# Substitutions in an antibody Fv modelled against a bacterial glyoxalase

The starting design is an antibody Fv whose loops sit across a strand of a bacterial glyoxalase and the loop leading into it. All structures and binding outcomes here are computed predictions, with no measurements behind them.

Target: MTTESRFGLDRIGQIAINVKDLERATAFYRDALGMRPLFQAPRLAFFDCGGIRLMLSPPEKPEFDHPGSILYYKVDDIKAAHTALRGRGVPFEGEPHVVAQLPAHDLWMAFCRDSEGNLLALMSEVRRAA

Starting design: VH: QITLKESGPTLVKPTQTLTLTCTVSGFSLTSFGVHWIRQPPGKALEWLGVIFYDDIKIYNAAFMSRLTITKDNSKNQVVLTMNNMDPVDTATYYCARDDSFSVYLDYWGQGTLVTVSS VL: DIQMTQSPSSLSASVGDRVTITCKASQDIYINLAWYQQKPGKAPKLLIYDADTRFTGVPDRFSGSGYGTDFTFTISSLQPEDIATYFCQQYWNFPLTFGQGTKLEIK

A model of the two together, with the target as the first chain:
Amino acid sequence: MTTESRFGLDRIGQIAINVKDLERATAFYRDALGMRPLFQAPRLAFFDCGGIRLMLSPPEKPEFDHPGSILYYKVDDIKAAHTALRGRGVPFEGEPHVVAQLPAHDLWMAFCRDSEGNLLALMSEVRRAA
Amino acid sequence: QITLKESGPTLVKPTQTLTLTCTVSGFSLTSFGVHWIRQPPGKALEWLGVIFYDDIKIYNAAFMSRLTITKDNSKNQVVLTMNNMDPVDTATYYCARDDSFSVYLDYWGQGTLVTVSS
Amino acid sequence: DIQMTQSPSSLSASVGDRVTITCKASQDIYINLAWYQQKPGKAPKLLIYDADTRFTGVPDRFSGSGYGTDFTFTISSLQPEDIATYFCQQYWNFPLTFGQGTKLEIK
Repeated sequence: MTTESRFGLDRIGQIAINVKDLERATAFYRDALGMRPLFQAPRLAFFDCGGIRLMLSPPEKPEFDHPGSILYYKVDDIKAAHTALRGRGVPFEGEPHVVAQLPAHDLWMAFCRDSEGNLLALMSEVRRAA
Repeated sequence: QITLKESGPTLVKPTQTLTLTCTVSGFSLTSFGVHWIRQPPGKALEWLGVIFYDDIKIYNAAFMSRLTITKDNSKNQVVLTMNNMDPVDTATYYCARDDSFSVYLDYWGQGTLVTVSS
Repeated sequence: DIQMTQSPSSLSASVGDRVTITCKASQDIYINLAWYQQKPGKAPKLLIYDADTRFTGVPDRFSGSGYGTDFTFTISSLQPEDIATYFCQQYWNFPLTFGQGTKLEIK
């Protein structure tokens, strides 16, 4: 039997997020973003985001202190999520808005920042009214 | 069925080295971490350390100078080595598994009593 | 190290009673607290994790609550087979640390 196929990376095991102040960032991800904390190790804090482990980490070296990827967090009701997170002190760059119109739905996004200044986004796929 | 079983000597003399083996079944050491915990008679449980699926180890600082945890994934064995045993180290020793994602201990071995005396 | 202080150290209750055990952490551990049951001569068994979530197969009479530093474990209606020592354990920071235990007896 042969199942030869091209090798490819197909699963994210963990995502590292650069933080300047671990204690402040831990509080933000726990209390403002509402993420489930997993545990803390020396100079690291870990969170569960939908079964993917997020690691908050100060840069190991100055050259690692660079802009990271922007994470887009899926939400069911982006307007309700925006209101709730703003109420918890999450600074948004603007209101939820449509960024793409697809055949069955509109893609909505809203951009915000964490306590460390990292850019992140909410995203939602919303069916259009007929 | 997930099981862990501790084995090794039940009597050790002061200054000797203790070696305990945890044999696991029903899960892979390449996917889960295994922790060592002890319980002195009539006292609280004490966490000793962990070896994670990727061989990263964390030890309790109180024991770090004399404690080593190793494993053999193909034999389903995790080994605790503790040097320079003292009568205060008399305890029941347990191995336990974490849930692979966090570090609470979902399955425990039945434990083995180790007595340290002359 | 995070110290876990458990109360009471022992208690006696009758079958059918509500039993409450508390656990206090020396610093904020959020929801990262587990409860274990240990019967005489047996290994500990996980009952509750994440402060309030029952582990698979654990009866409904066992529950937990709490956040931060103050945690409560409850048996809503004590059964004869619940004679055991109960431990809390924090798993936010290493080393993992346990409460000293509460020995539960039936009157």

Numbering is sequential along each chain. Heavy-chain Phe101, in CDR-H3, rests against target Leu38, Asp48, Gly51, Ile52 and Arg53. The light-chain loops cover target Arg36 through Ala41, with light-chain Trp92 hydrogen-bonded to Gln40 and light-chain Asp50 forming a salt bridge with Arg36. Each mutant is built on, and compared with, the best design so far, called the reference.

## Light-chain N32K

The N32K mutant is predicted to engage the target less strongly than the starting design, which remains the reference. Light-chain Asn32 hydrogen-bonds to the backbone of target Leu38; with lysine, the Fv cannot be placed reliably. A long, positive side chain may fit poorly so near target Arg36.

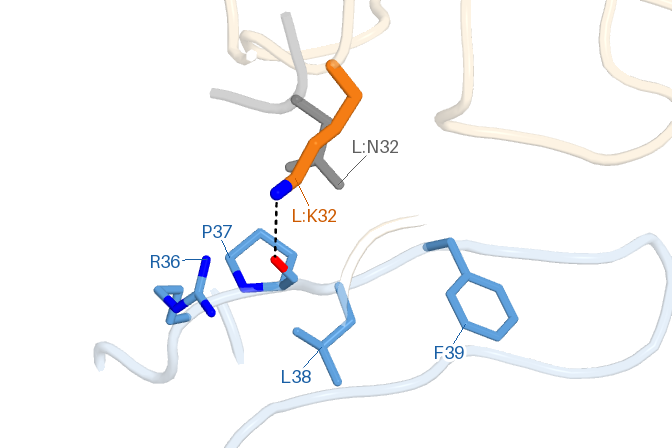
Light-chain N32K is shown with the old side chain in gray, the new in orange, and target Arg36, Pro37, Leu38 and Phe39 in blue. In every panel, a dashed line is a polar contact in that particular model; the text goes by what most predictions agree on, which may be fewer bonds.

## Light-chain W92Y/N93D

Against the reference, W92Y/N93D is predicted to make a far better binder, and both substitutions are kept. Light-chain Tyr92 gives up tryptophan's contact with target Thr26 but preserves the packing against Pro37, Phe39 and Gln40 and the hydrogen bonds to Gln40. Light-chain residue 93 only grazes Gln40 in either form.

Light-chain Ile31 now meets target Arg36 and light-chain Asn32 bonds to the Pro37 backbone, while heavy-chain Ser102 loses its hydrogen bond. The smaller ring may let CDR-L1 settle closer, although neither substitution is tested alone.

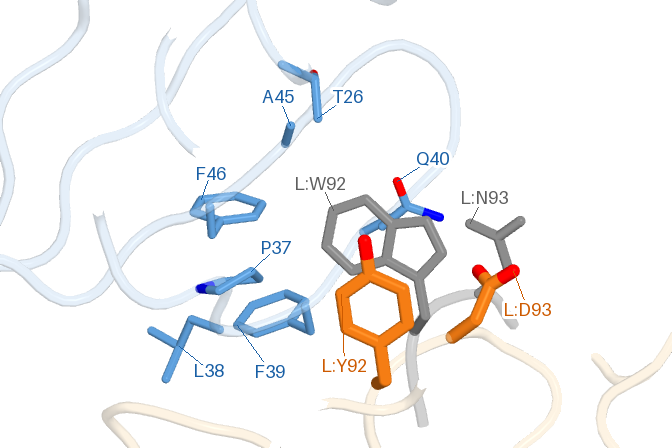
Light-chain W92Y/N93D is shown with target Thr26, Pro37, Phe39 and Gln40.

## Heavy-chain S102E/light-chain Y92R

The S102E/Y92R pair falls far below the reference in predicted binding and is dropped. In the reference, heavy-chain Ser102 touches target Leu38, and light-chain Tyr92 lies over target Pro37, Phe39 and Gln40. The mutant has no dependable binding geometry. Charges may be unwelcome on this largely nonpolar patch, but either substitution could be responsible.

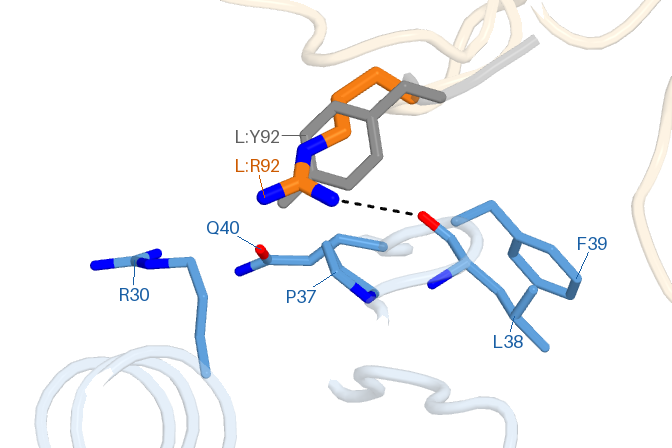
Light-chain Y92R is shown with target Arg30, Pro37, Phe39 and Gln40.

## Heavy-chain Y53W/light-chain F94L

For binding the target, Y53W/F94L is expected to be superior to the reference, and it is carried forward. Heavy-chain Trp53 brushes target Arg53, where tyrosine has no stable contact. Light-chain Leu94 retains packing against target Phe39 and Ala41, and exchanges packing on Gln40 for a backbone-to-backbone hydrogen bond.

Heavy-chain Phe52 also reaches target Phe39 and light-chain Tyr92 bonds to target Arg30, while heavy-chain Ser100 loses its bond to Arg53. The gain cannot be assigned to one substitution.

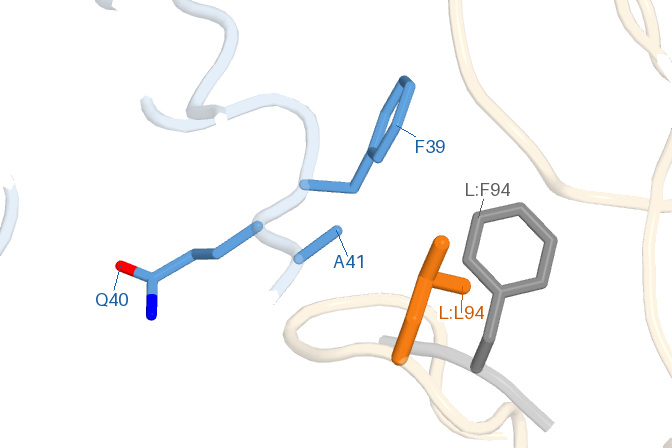
Light-chain F94L is shown with target Phe39, Gln40 and Ala41.

## Heavy-chain D54E/light-chain Y91H

The D54E/Y91H mutant is modelled as engaging the target more strongly and becomes the reference. Heavy-chain residue 54 has no persistent contact before or after, and light-chain residue 91 only skims target Leu38 and Phe39, so direct contacts do not explain the gain.

The effect may be indirect: heavy-chain Ser102 gains packing against Leu38, and light-chain Tyr92 against Leu38 and Phe39. Meanwhile, Tyr92 releases target Arg30 and light-chain Leu94 leaves Phe39.

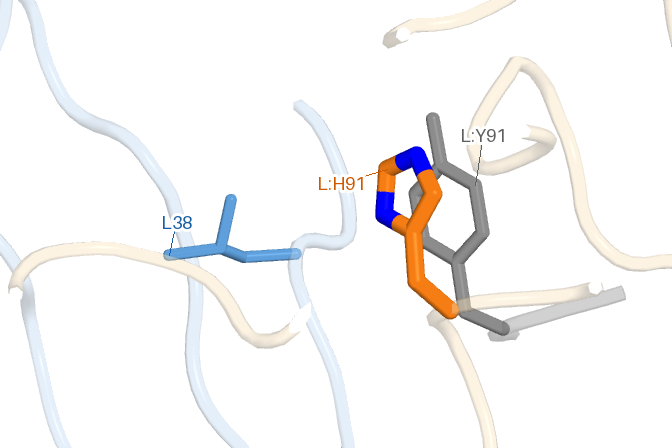
Light-chain Y91H is shown with target Leu38.

## Heavy-chain I58L/S100Y

Against the reference, I58L/S100Y is predicted to leave a poorer binder and is discarded. Heavy-chain residue 58 stays at the fringe of target Ala41. Heavy-chain Tyr100 replaces serine's backbone bond to target Arg53 with a hydrogen bond to Gln14 and packing against Gln14, Phe46 and Arg53.

The Fv shifts, however. Heavy-chain Phe101 trades target Leu38 and Asp48 for Leu44 and Phe46, and heavy-chain Phe52 leaves target Phe39. The new contacts apparently do not repay this displacement.

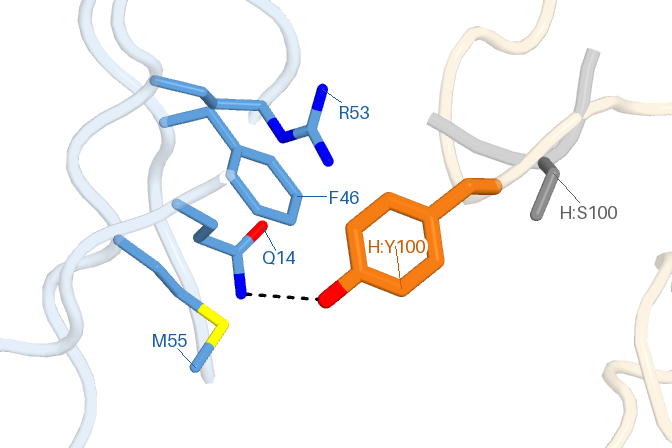
Heavy-chain S100Y is shown with target Gln14, Phe46, Arg53 and Met55, the old binder overlaid on the new pose.

## Heavy-chain F52L

The F52L substitution roughly matches the reference in predicted binding and is not adopted. Heavy-chain Leu52 loses the phenyl ring's contact with target Phe39, while heavy-chain Trp53 settles against target Arg53. Either the lost contact matters little or the new one offsets it.

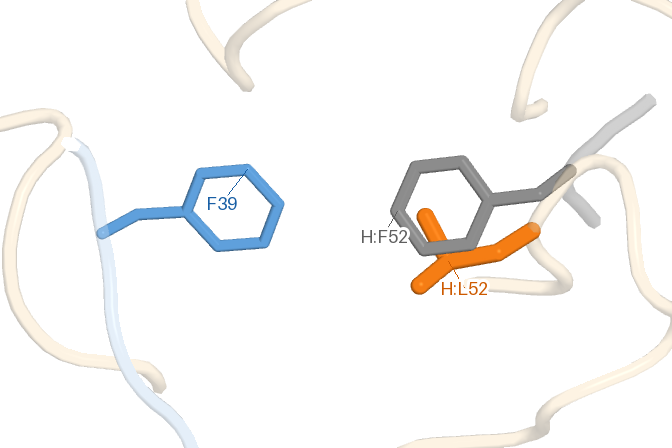
Heavy-chain F52L is shown with target Phe39.

## Heavy-chain V103I/light-chain N32D

In computed binding, V103I/N32D is far inferior to the reference and is rejected. Heavy-chain Ile103 meets target Phe39 as valine does. Light-chain Asp32 forms a salt bridge with target Arg36 in place of the hydrogen bond to the Pro37 backbone. Heavy-chain Ser102 and light-chain Tyr92 both lose target Leu38, and Tyr92 also loses Phe39.

Unlike an amide, a carboxylate cannot donate a hydrogen bond to a backbone carbonyl. Together with N32K, this suggests that the site prefers neutral asparagine, though V103I may contribute.

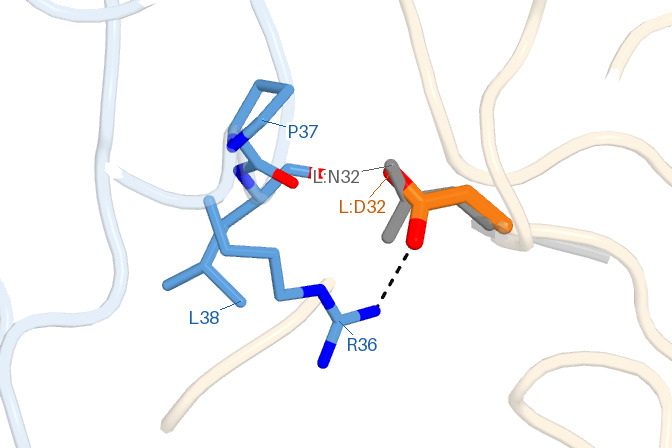
Light-chain N32D is shown with target Arg36, Pro37 and Leu38.

## Heavy-chain F101D

The F101D mutant is predicted to engage the target far less strongly, so the reference stands. Heavy-chain Asp101 gains a salt bridge with target Arg53 but forfeits the backbone bond to it and the packing against Leu38, Asp48, Gly51, Ile52 and Arg53. Heavy-chain Ser102 and light-chain Tyr92 lose packing too. An ion pair seems a poor replacement for nonpolar bulk here.

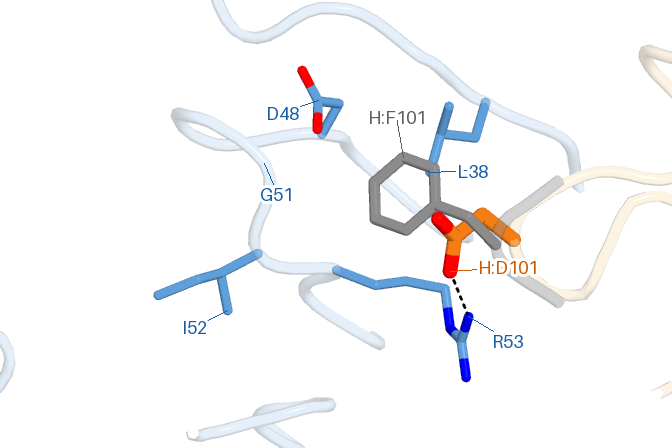
Heavy-chain F101D is shown with target Leu38, Asp48, Gly51, Ile52 and Arg53.

## Heavy-chain S102D/light-chain Y30F

Against the reference, S102D/Y30F is predicted to leave binding about unchanged and is not retained. Heavy-chain Asp102 swaps contact with target Leu38 for a salt bridge with Arg36. Light-chain Phe30 still lies against target Arg30 and Pro37 but, lacking the hydroxyl, loses the hydrogen bond to Arg30. Light-chain Tyr92 also leaves Leu38. Gains and losses may cancel.

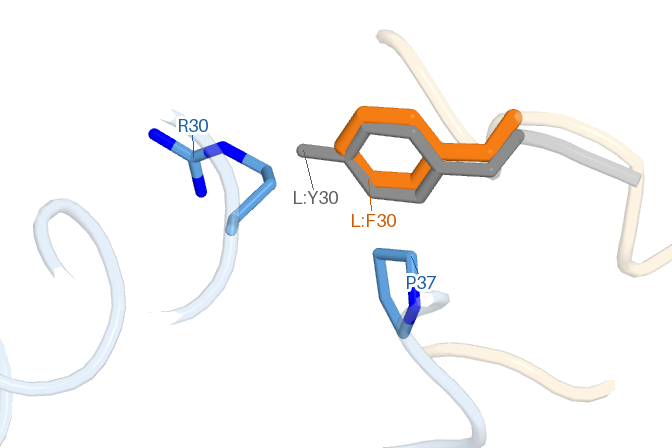
Light-chain Y30F is shown with target Arg30 and Pro37.

## Heavy-chain I58H

The I58H substitution underperforms the reference in modelled binding and is set aside. Heavy-chain Ile58 lightly touches target Ala41, and histidine adds only a glancing contact with Pro42. Heavy-chain Phe52 loses target Phe39, but since F52L tolerates that loss, the contacts do not clearly explain the decline.

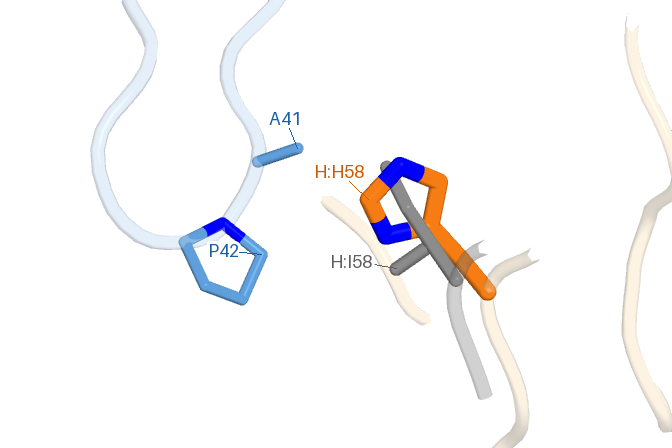
Heavy-chain I58H is shown with target Ala41 and Pro42.

## Light-chain I31E

For binding the target, I31E is expected to make the Fv superior to the reference, and it is kept. Light-chain Glu31 preserves isoleucine's packing against target Arg36 and adds a salt bridge. Glutamate probably suits the site because its methylene groups maintain contact while its carboxylate pairs with the arginine.

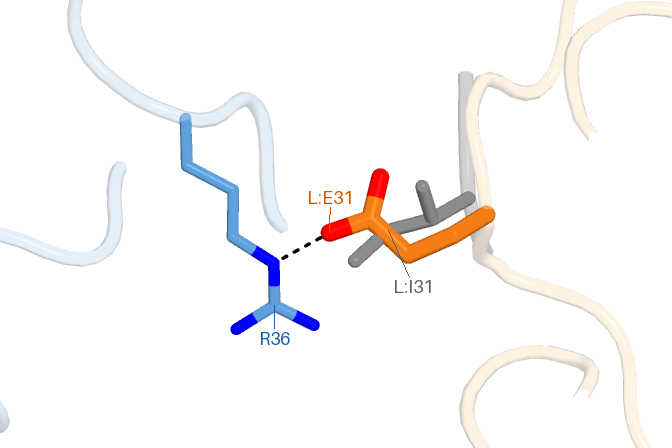
Light-chain I31E is shown with target Arg36.

## Heavy-chain F52L/F101L

The F52L/F101L mutant is computed to engage the target about as strongly as the reference, which stays in place. Heavy-chain Leu52 here maintains contact with target Phe39. Heavy-chain Leu101 gives up target Asp48, Gly51 and Ile52 but holds Leu38 and Arg53, including the backbone bond.

Heavy-chain Ser102 leaves Leu38, while heavy-chain Trp53 gains target Gly13 and light-chain Leu94 regains Phe39. Leucine seems to preserve the core packing that aspartate cannot, perhaps helped by these gains.

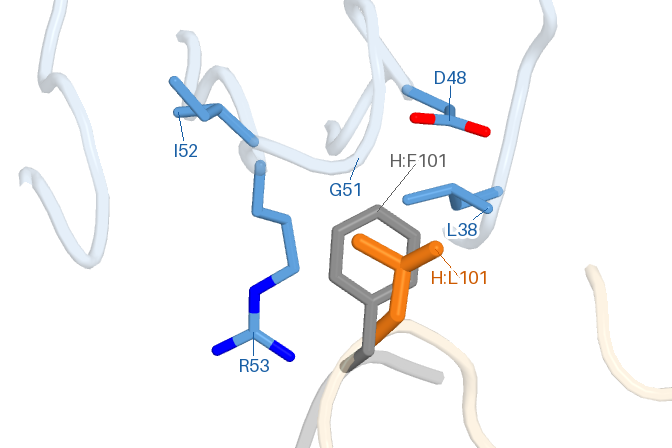
Heavy-chain F101L is shown with target Leu38, Asp48, Gly51, Ile52 and Arg53.

## Heavy-chain S100G/F101L

Against the reference, S100G/F101L is predicted to give a poorer binder and is not kept. Heavy-chain Gly100 retains the backbone bond to target Arg53. Heavy-chain Leu101 again covers only Leu38 and Arg53, and heavy-chain Ser102 again leaves Leu38. Glycine may loosen CDR-H3, or the smaller leucine footprint may go uncompensated here.

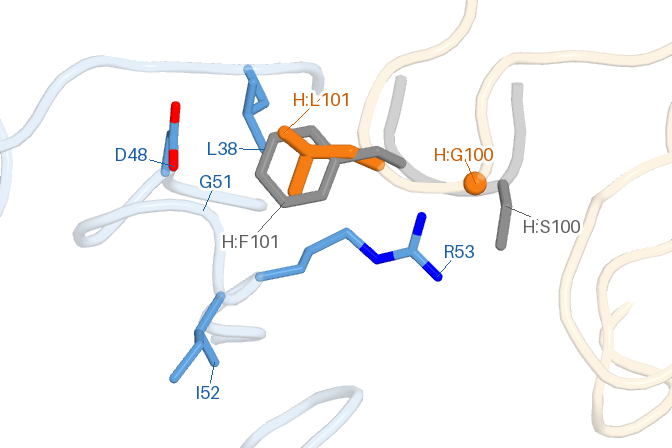
Heavy-chain S100G/F101L is shown with target Leu38, Asp48, Gly51, Ile52 and Arg53.

## Heavy-chain Y53W/D54E with light-chain I31E/Y91H/W92Y/N93D/F94L

The best design carries these substitutions and is predicted to bind far better than the start.

Final design: VH: QITLKESGPTLVKPTQTLTLTCTVSGFSLTSFGVHWIRQPPGKALEWLGVIFWEDIKIYNAAFMSRLTITKDNSKNQVVLTMNNMDPVDTATYYCARDDSFSVYLDYWGQGTLVTVSS VL: DIQMTQSPSSLSASVGDRVTITCKASQDIYENLAWYQQKPGKAPKLLIYDADTRFTGVPDRFSGSGYGTDFTFTISSLQPEDIATYFCQQHYDLPLTFGQGTKLEIK

Its interface is modelled with confidence. Heavy-chain Trp53 lies against target Gln14, heavy-chain Glu54 bonds to Gln14 and pairs with Arg53, and light-chain Asp93 hydrogen-bonds to target Gln40. These contacts are not evident when the substitutions first appear, so their contribution is uncertain.

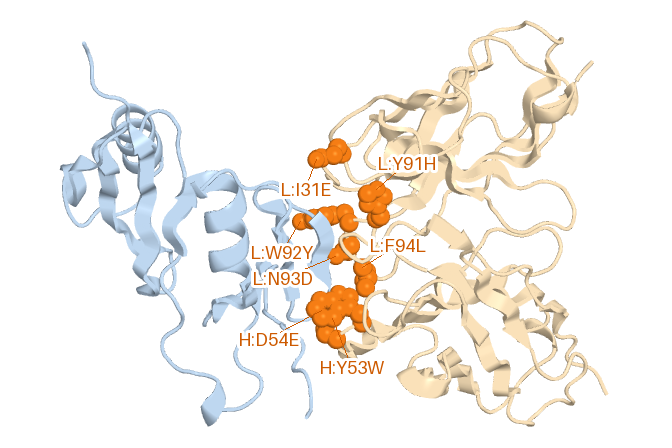
The final complex is shown with the target in pale blue, the binder in pale orange and side chains that differ from the start as orange spheres.

## What this target wants from a binder

The predictions favor an interface carried by CDR-H3, CDR-L1 and CDR-L3 on target Arg36 through Ala41 and Arg53. Heavy-chain position 101 calls for a hydrophobic side chain: phenylalanine, or leucine in some contexts. In the light chain, the favored combination has an aromatic ring at 30, asparagine at 32 for the target backbone, and tyrosine at 92 with leucine at 94 along Gln40. Glutamate at light-chain 31 complements target Arg36.

Charge is favored where it adds to existing packing, whereas salt bridges that displace packing or backbone bonds accompany unchanged or much poorer predicted binding. The predictions argue against charge at light-chain 32, aspartate at heavy-chain 101 and histidine at heavy-chain 58. On the weaker evidence of paired substitutions, they also disfavor arginine at light-chain 92 and replacing heavy-chain Ser100 with tyrosine or glycine.